A glutamate on one of the target's helices stood out at this site, with a whole loop of the starting nanobody gathered around it through a run of backbone hydrogen bonds. Beside it lay a hydrophobic patch bordered by charged side chains. The target was the protein with UniProt accession P21908. All structures and effects on binding described here were a prediction model's estimates, presumably sensible but never measured.

Target sequence: MEIVAIDIGGTHARFSIAEVSNGRVLSLGEETTFKTAEHASLQLAWERFGEKLGRPLPRAAAIAWAGPVHGEVLKLTNNPWVLRPATLNEKLDIDTHVLINDFGAVAHAVAHMDSSYLDHICGPDEALPSDGVITILGPGTGLGVAHLLRTEGRYFVIETEGGHIDFAPLDRLEDKILARLRERFRRVSIERIISGPGLGNIYEALAAIEGVPFSLLDDIKLWQMALEGKDNLAEAALDRFCLSLGAIAGDLALAQGATSVVIGGGVGLRIASHLPESGFRQRFVSKGRFERVMSKIPVKLITYPQPGLLGAAAAYANKYSEVE

Starting nanobody: EVQLVESGGRLVRTGGSLRLSCAASGRRMAGMAMGWFRQAPGKEREVVAAIYWGGAFTWHADFVKGRFTISRDNAKNTVYLQMNSLKPEDTAVYYCAAGTWYQTLPSEYDYWGQGTQVTVSS

Structure prediction before any mutation:
């Protein structure tokens, strides 16, 4: 059956027609991207998508939403759209839908993703275990965290806001970084470190601690300098980013009893070549007496281009396509 | 596995110049403070210079101030010690070290090189 797969972020929304059957996603059609600021509502963007296709849209939708999905009214900081789940079917003229968090969609995608889209980062170079908990995290505009339980040929996704837990410093420099960030943010979540903007936060802290003047750069330019090796301080910030990513990935894996870890998000792709040469692995495994246990956990990277759309379609297939 | 490998130590005349290099491998060290230490025969290992992660903050021991300059290139994963106006008293094995913070005590550093010999003749 055909459905409309939708990935809604703060500034952009992506639409595609998906074919689903027997709990699987068979195909994704050509993506249409809308700027959310240019459309007053999801309904208007939905109508525009139908106009572009020149046909009636399927009466089923799968929506990945970049925020919490619980509650009567859903809003995002940088998105003018207001979603009311209870009225969604009526407003879009559809019979069924699924509505999931954006990183929940990434978890659904991982469950359906071919292994060729999961590149090795560290740990055993093996396929993901068929049973157990997969910890999934992805730095991007923020830090997404989700859990995927695979058991007895089935899977379950647990959506979380795990990126909002506290940053825990692990050495004297990180103590100073935390102290600097507390001056700007009363509570320093790990997302303040492990995100696109997080590199800038680390960079500013390192500059202040070293006693150098700094120019506030946009995130794109700072990331380019760090990845291209154009600035000592930017590279130091990237090194600290990778250390903290390893530390938090390991903490989440311990807390969830994970048998594997998967890294995604736009930032994850950009740092893929740096992670094996960084302190990521050392921080991941350094959990005291559990070091040997942690060393047996494979860590993979998502290379699939648009996991949010695949994940939305996969969530719909998982819920509705099995009744066929 | 992290390795620090010093190079550039050799025999030079009093008043000469020499540049030491410390190449790091096994991981990138850009987020760490780095230092140079030295140990002459029969003496304890002593700090010569230290440098923070960005390379702007440096510290030099009084006995080398104005003569030695520490620097770093994070893209090359390398730390340098430019040594000018060398004296016979500068004869020692020079060691590169890495830690999370500037310290003067050898026990505060996590990684060490095997050293490079500098000999300054009269």
């Amino acid at each position: 059956m055909e459905i409309v797969a939708i990935d809604i972020g703060g500034t952009h929304a992506r639409f595609s027609i998906a074919e689903v059957s027997n709990g699987r996603v068979l195909s994704l059609g050509e993506e249409t991207t809308f700027k959310t600021a240019e459309h007053a509502s999801l309904q208007l963007a939905w109508e525009r998508f139908g106009e572009k296709l020149g046909r009636p849209l399927p009466r089923a939708a799968a929506i990945a939403w970049a925020g919490p999905v619980h509650g009567e009214v859903l809003k995002l900081t940088n998105n003018p759209w207001v979603l009311r789940p209870a009225t969604l079917n009526e407003k879009l003229d559809i019979d069924t839908h699924v509505l999931i968090n954006d990183f929940g969609a990434v978890a659904h995608a991982v469950a359906h993703m071919d292994s060729s889209y999961l590149d090795h980062i560290c740990g055993p170079d093996e396929a993901l275990p068929s049973d157990g908990v997969i910890t999934i995290l992805g730095p991007g505009t923020g830090l997404g965290v989700a859990h995927l339980l695979r058991t007895e040929g089935r899977y379950f996704v647990i959506e979380t806001e795990g990126g909002h837990i506290d940053f825990a410093p692990l050495d004297r420099l990180e103590d100073k970084i935390l102290a600097r960030l507390r001056e700007r943010f009363r509570r320093v979540s790990i997302e303040r470190i492990i995100s696109g903007p997080g590199l800038g936060n680390i960079y500013e802290a390192l500059a202040a601690i070293e006693g150098v003047p700094f120019s506030l750069l946009d995130d794109i330019k700072l990331w380019q300098m760090a990845l291209e090796g154009k600035d000592n301080l930017a590279e130091a910030a990237l090194d600290r980013f990778c250390l903290s990513l390893g530390a938090i990935a390991g903490d989440l894996a311990l807390a969830q009893g994970a048998t594997s870890v998967v890294i995604g998000g736009g930032v994850g792709l950009r740092i893929a070549s740096h992670l094996p040469e960084s302190g990521f692995r050392q921080r991941f495994v350094s959990k005291g007496r559990f070091e040997r246990v942690m060393s047996k956990i494979p860590v993979k990277l998502i290379t699939y281009p648009q996991p949010g759309l695949l994940g939305a379609a996969a969530a719909y297939a998982n819920k509705y396509s099995e009744v066929e | 596995e992290v390795q620090l490998v010093e190079s550039g130590g050799r025999l030079v005349r009093t008043g000469g110049s020499l540049r030491l290099s410390c190449a790091a491998s096994g991981r990138r060290m850009a987020g760490m403070a780095m230092g140079w230490f030295r140990q002459a025969p029969g003496k304890e290992r002593e700090v010569v210079a230290a440098i923070y992660w960005g390379g702007a903050f440096t510290w030099h021991a009084d006995f080398v101030k104005g003569r030695f300059t520490i620097s770093r290139d994070n893209a090359k994963n390398t730390v340098y010690l430019q040594m000018n106006s060398l004296k016979p008293e500068d004869t020692a094995v020079y060691y590169c070290a890495a830690g999370t913070w500037y310290q003067t005590l050898p026990s505060e550093y996590d990684y060490w090189g095997q050293g490079t010999q500098v000999t300054v003749s009269s």

Numbering ran sequentially along each chain, without an antibody scheme, making that glutamate E210. Each variant was built on and compared with the reference, the best design up to that point.

## Variant 1: R27W

The binder's R27, in CDR1, formed a salt bridge with target D239 and lay against G279. With tryptophan there, the design ranked far worse and could not be placed reliably on the target. A rigid, neutral ring was probably a poor substitute for a flexible cation beside this acidic surface.

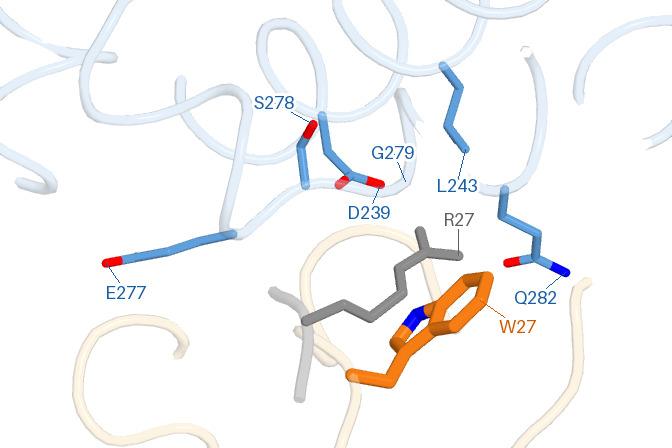
R27W near target D239, G279 and Q282, with the old side chain gray, the new one orange and target residues blue. Throughout, dashed lines are the polar contacts of just the one model drawn; the discussion ignores those that don't recur across predictions.

## Variant 2: R27Q and A30F

The same arginine became glutamine, while nearby A30, which rested against target E235, became phenylalanine. Predicted binding was much weaker, and no dependable pose emerged. Lost charge or crowding by the new ring could each have been responsible.

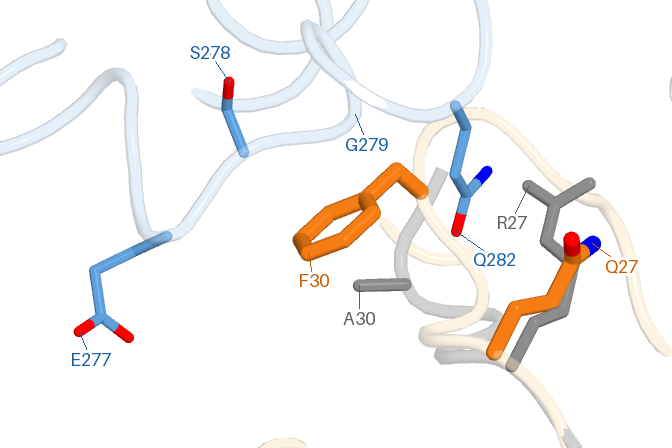
R27Q and A30F near target E277, S278, G279 and Q282, with the old binder laid onto the new pose.

## Variant 3: R27Q and G55S

R27Q was next paired with serine at G55, a CDR2 residue whose backbone hydrogen-bonded to target E210. This combination ranked far worse, leaving the binding geometry uncertain. The edit shared with variant 2 cast suspicion on the loss of arginine, although R27Q was not tested alone.

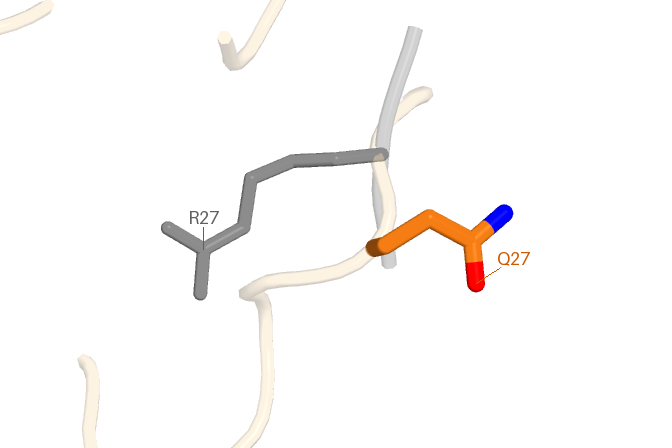
R27Q, with the old binder superimposed on the new pose and no target residue close enough to draw.

## Variant 4: G55D

Here only G55 changed, putting aspartate in the loop around target E210. The variant was predicted to bind far more weakly, and its contacts could not be assigned with confidence. The added carboxylate may have repelled E210, or the turn may have needed backbone angles that glycine adopts most easily.

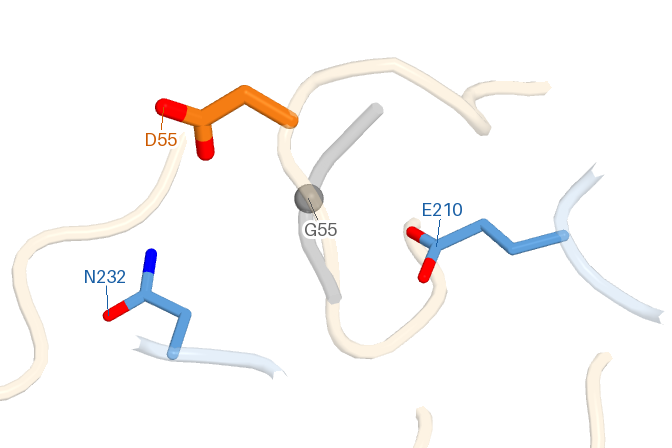
G55D beside target E210 and N232.

## Variant 5: Q103E

In CDR3, Q103 only grazed target R172. Exchanging it for glutamate gave a design that ranked better and became the reference. E103 formed a salt bridge with R172. Since glutamine and glutamate are almost the same size, the gain most likely came from complementary charge.

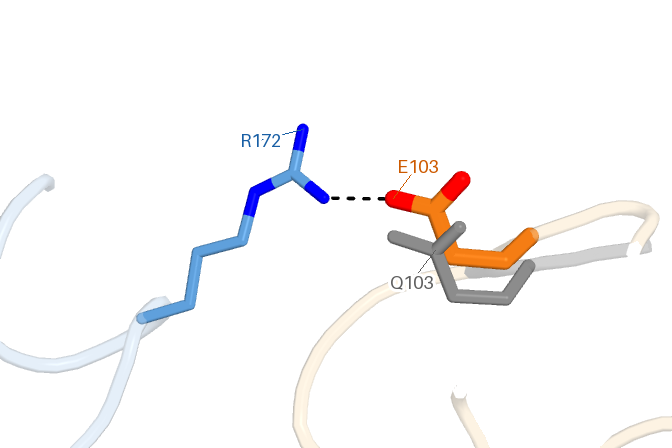
Q103E beside target R172.

## Variant 6: W101K

Lysine replaced W101, whose ring extended from CDR3 across target R172, L173, K176 and I209. The result ranked far worse, with no trustworthy pose. Tryptophan can cover both hydrophobic residues and the carbon stems of basic ones. Lysine presumably gave up that cover while bringing a positive charge toward two others.

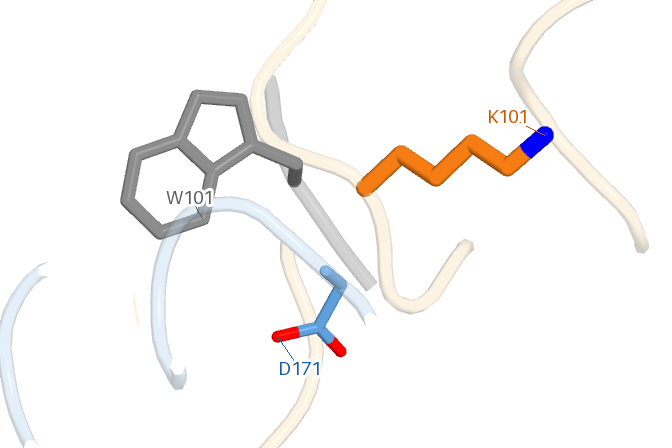
W101K with target D171, the old binder overlaid on the new pose.

## Variant 7: M32W and W53E

The binder's M32, a CDR1 residue that brushed target R240, became tryptophan. Glutamate replaced W53 of CDR2, which sat among target L173, L206, I209, E210 and A236 and hydrogen-bonded to E210 and the L206 backbone. Far weaker binding was predicted, and the model found no convincing placement. A carboxylate in a hydrophobic patch beside E210 seemed the likelier problem, but the added bulk at position 32 could not be excluded.

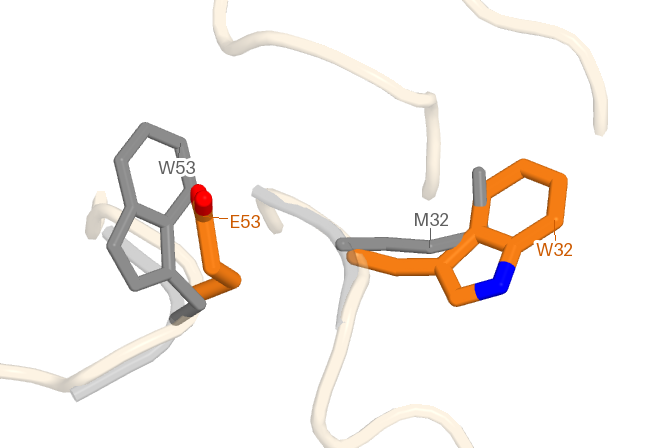
M32W and W53E, with the old binder laid onto the new pose and no target residue within drawing range.

## Variant 8: M32Y and Y52S

M32, with its marginal contact to target R240, now became tyrosine, while Y52 of CDR2, lying against target E210, became serine. The pair ranked better, and both edits joined E103 in the reference.

Y32 reached target L243, and S52 kept contact with E210 while adding a hydrogen bond to it. Either the new nonpolar contact or the small hydroxyl donor could have supplied the gain. Elsewhere, binder F57 lost its contacts with E210 and R27 lost its salt bridge to D239, so that bridge was evidently not required for a better rank.

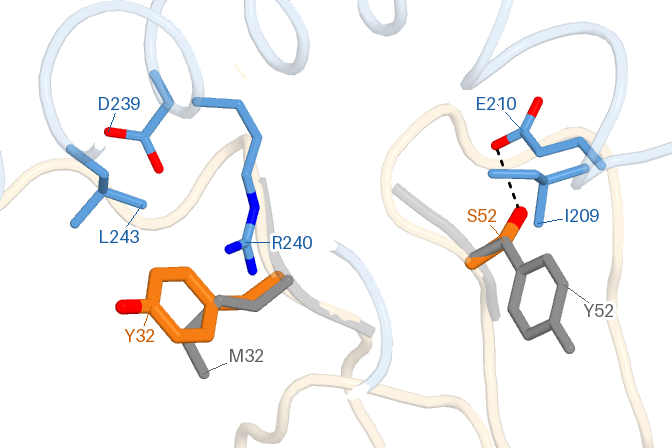
M32Y and Y52S among target I209, E210, D239, R240 and L243.

## Variant 9: W53Y and W101D

Both interface tryptophans changed: W53, in the patch around target L206, to tyrosine, and W101, spanning R172, L173, K176 and I209, to aspartate. The design ranked far worse.

Y53 retained much of the old packing, touched L233 and hydrogen-bonded to the L206 backbone. D101 formed a salt bridge with K176, but neither new residue reached I209. One ion pair apparently could not repay the lost aromatic surface, though the cost could not be divided between the edits.

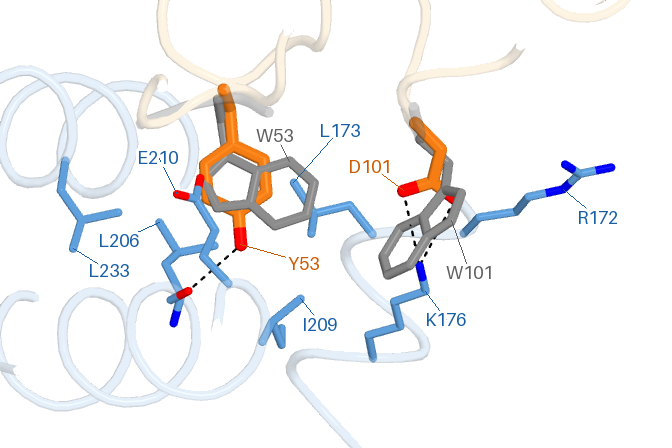
W53Y and W101D among target R172, L173, K176, L206, I209, E210 and L233.

## Variant 10: T100M

T100 of CDR3 leaned on target D171. Methionine in its place led to much weaker predicted binding and an unresolved pose. The longer side chain may have been too large for the space, and it offered no hydroxyl to its polar surroundings.

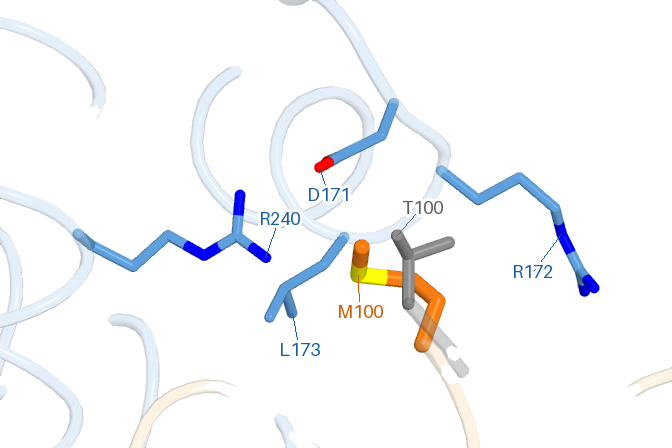
T100M near target D171, R172, L173 and R240.

## Variant 11: A56G and T100S

Two binder residues each lost a methyl group: A56, then touching target E210, and T100, beside D171. This variant ranked better and was carried forward as the reference.

The G56 backbone hydrogen-bonded to E210, while S100 stayed against D171 and gained a hydrogen bond to the R172 backbone. Smaller residues plausibly let the loops settle into better hydrogen-bonding geometry. That reading fitted the methionine result, although neither edit was isolated here.

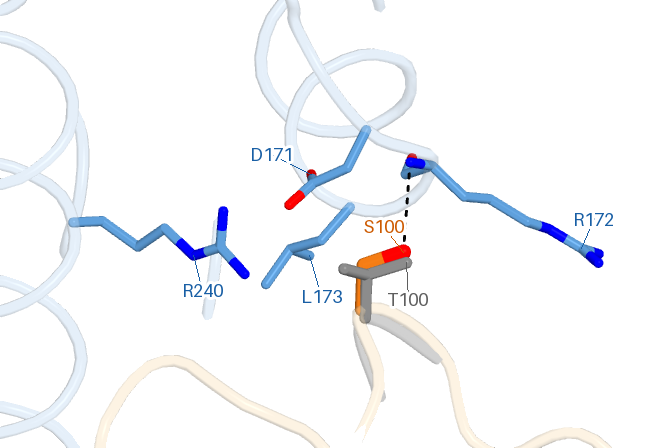
T100S near target D171, R172, L173 and R240.

## Variant 12: R28H and F57N

Histidine replaced R28 of CDR1, which formed salt bridges with target E235 and E277, lay against H274 and E277, and shared a backbone hydrogen bond with E277. Asparagine replaced F57, which touched target E210. The ranking was essentially unchanged, and the reference was kept.

H28 lost the salt bridges but preserved the packing and backbone bond, and made another hydrogen bond to E277. N57 scarcely reached E210. New contacts from binder R27 to Q282 and from the A30 backbone to D239 may have offset the losses.

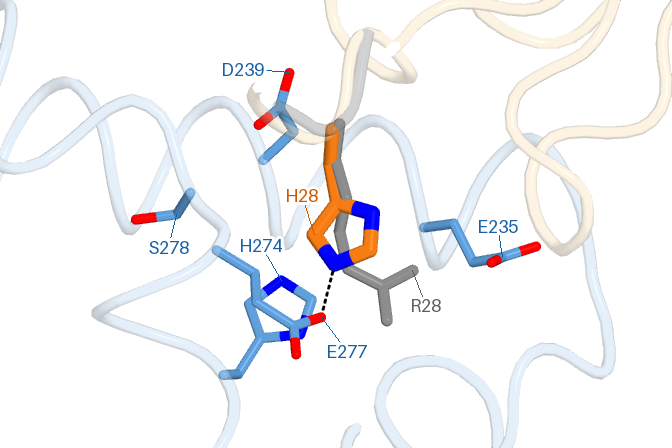
R28H among target E235, D239, H274, E277 and S278.

## Variant 13: R28Q

R28, still bridging target E235 and E277, was changed to glutamine alone. The nanobody was predicted to bind far more weakly and had no reliable pose. Charge seemed an incomplete explanation, because the histidine variant had held its rank without those bridges. The flat guanidinium and imidazole groups may both have packed against H274 and E277 in a way that the smaller amide could not.

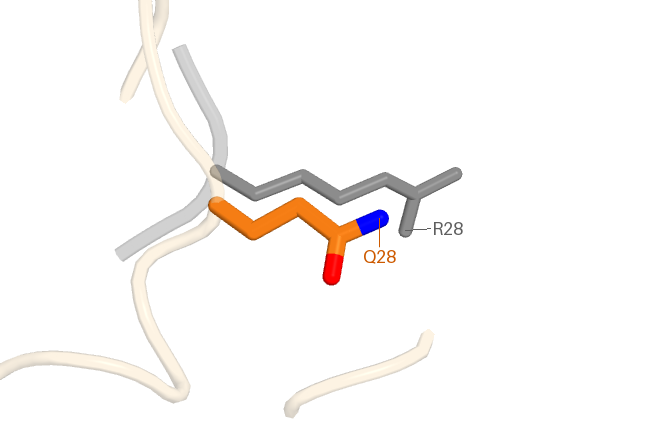
R28Q, with the old binder overlaid on the new pose and no target residue near enough to show.

## Variant 14: Y32L and E103D

Leucine replaced Y32, which rested on target L243, and aspartate replaced E103, the partner of target R172. Together they ranked far worse.

D103 kept the salt bridge, whereas L32 made no consistent contact with the target. Other CDR1 contacts shifted too: R27 regained D239 but left G279 and Q282, and R28 lost its bridge to E277. These changes pointed toward position 32, without clearing the shorter acid at 103.

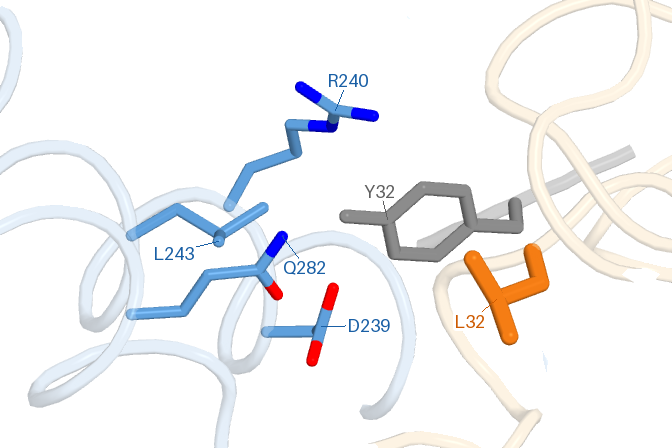
Y32L near target D239, R240, L243 and Q282.

## Variant 15: R27T and G31Q

In the reference, R27 lay along target S278 and G279 and hydrogen-bonded to Q282, while the G31 backbone bonded to target D239 and R240. With threonine and glutamine at these respective positions, the design ranked far worse.

T27 made only glancing contact with E277. Q31 kept the bond to R240 and touched L243, but Y32 lost its own contact there, and R28 lost its backbone bond and salt bridge to E277. Shorter reach at 27, added bulk at 31, or both had probably unseated the loop.

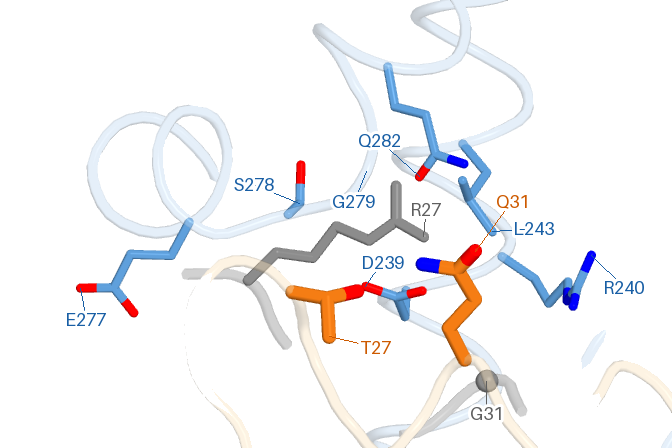
R27T and G31Q near target D239, R240, L243, E277 and Q282.

## What the predictions favored

The best design was variant 11, carrying M32Y, Y52S, A56G, T100S and Q103E. It ranked far better than the start, and its interface was predicted with confidence.

Final nanobody: EVQLVESGGRLVRTGGSLRLSCAASGRRMAGYAMGWFRQAPGKEREVVAAISWGGGFTWHADFVKGRFTISRDNAKNTVYLQMNSLKPEDTAVYYCAAGSWYETLPSEYDYWGQGTQVTVSS

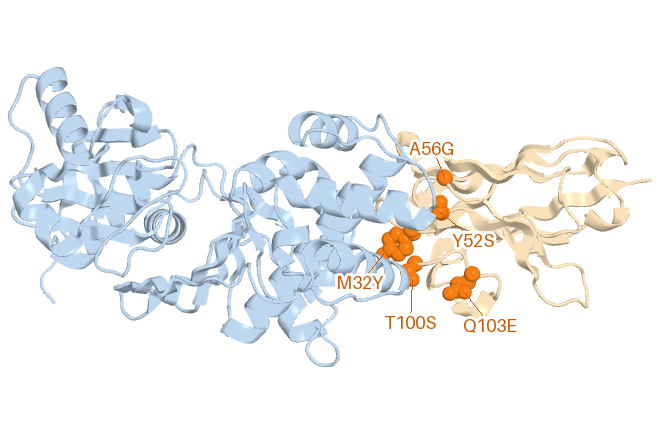
The final complex, with the target pale blue, the binder pale orange and side chains that differ from the start as orange spheres.

The predictions favored large aromatic side chains at binder positions 53 and 101, where tryptophans covered the target surface around L173 and I209. Near target E210, they favored a CDR2 rich in small residues, with serine at 52 and glycines at 54 to 56. Near target D171 and R172, the preferred combination was a small hydroxyl side chain at 100 and glutamate at 103, the latter being the only gain traced to a single edit.

In CDR1, the best arrangement had arginine at 27, small residues at 30 and 31, and tyrosine at 32 against target L243. Arginine suited position 28, with histidine tolerated alongside F57N. Framework residues R72, N74 and A75 also contacted the target around N232, but were never varied.

The predictions argued against exchanging the tryptophans for charged residues, even where a salt bridge resulted. They also disfavored an acid beside target E210, a long side chain at binder position 100, glutamine at 28, and every tested design that gave up R27.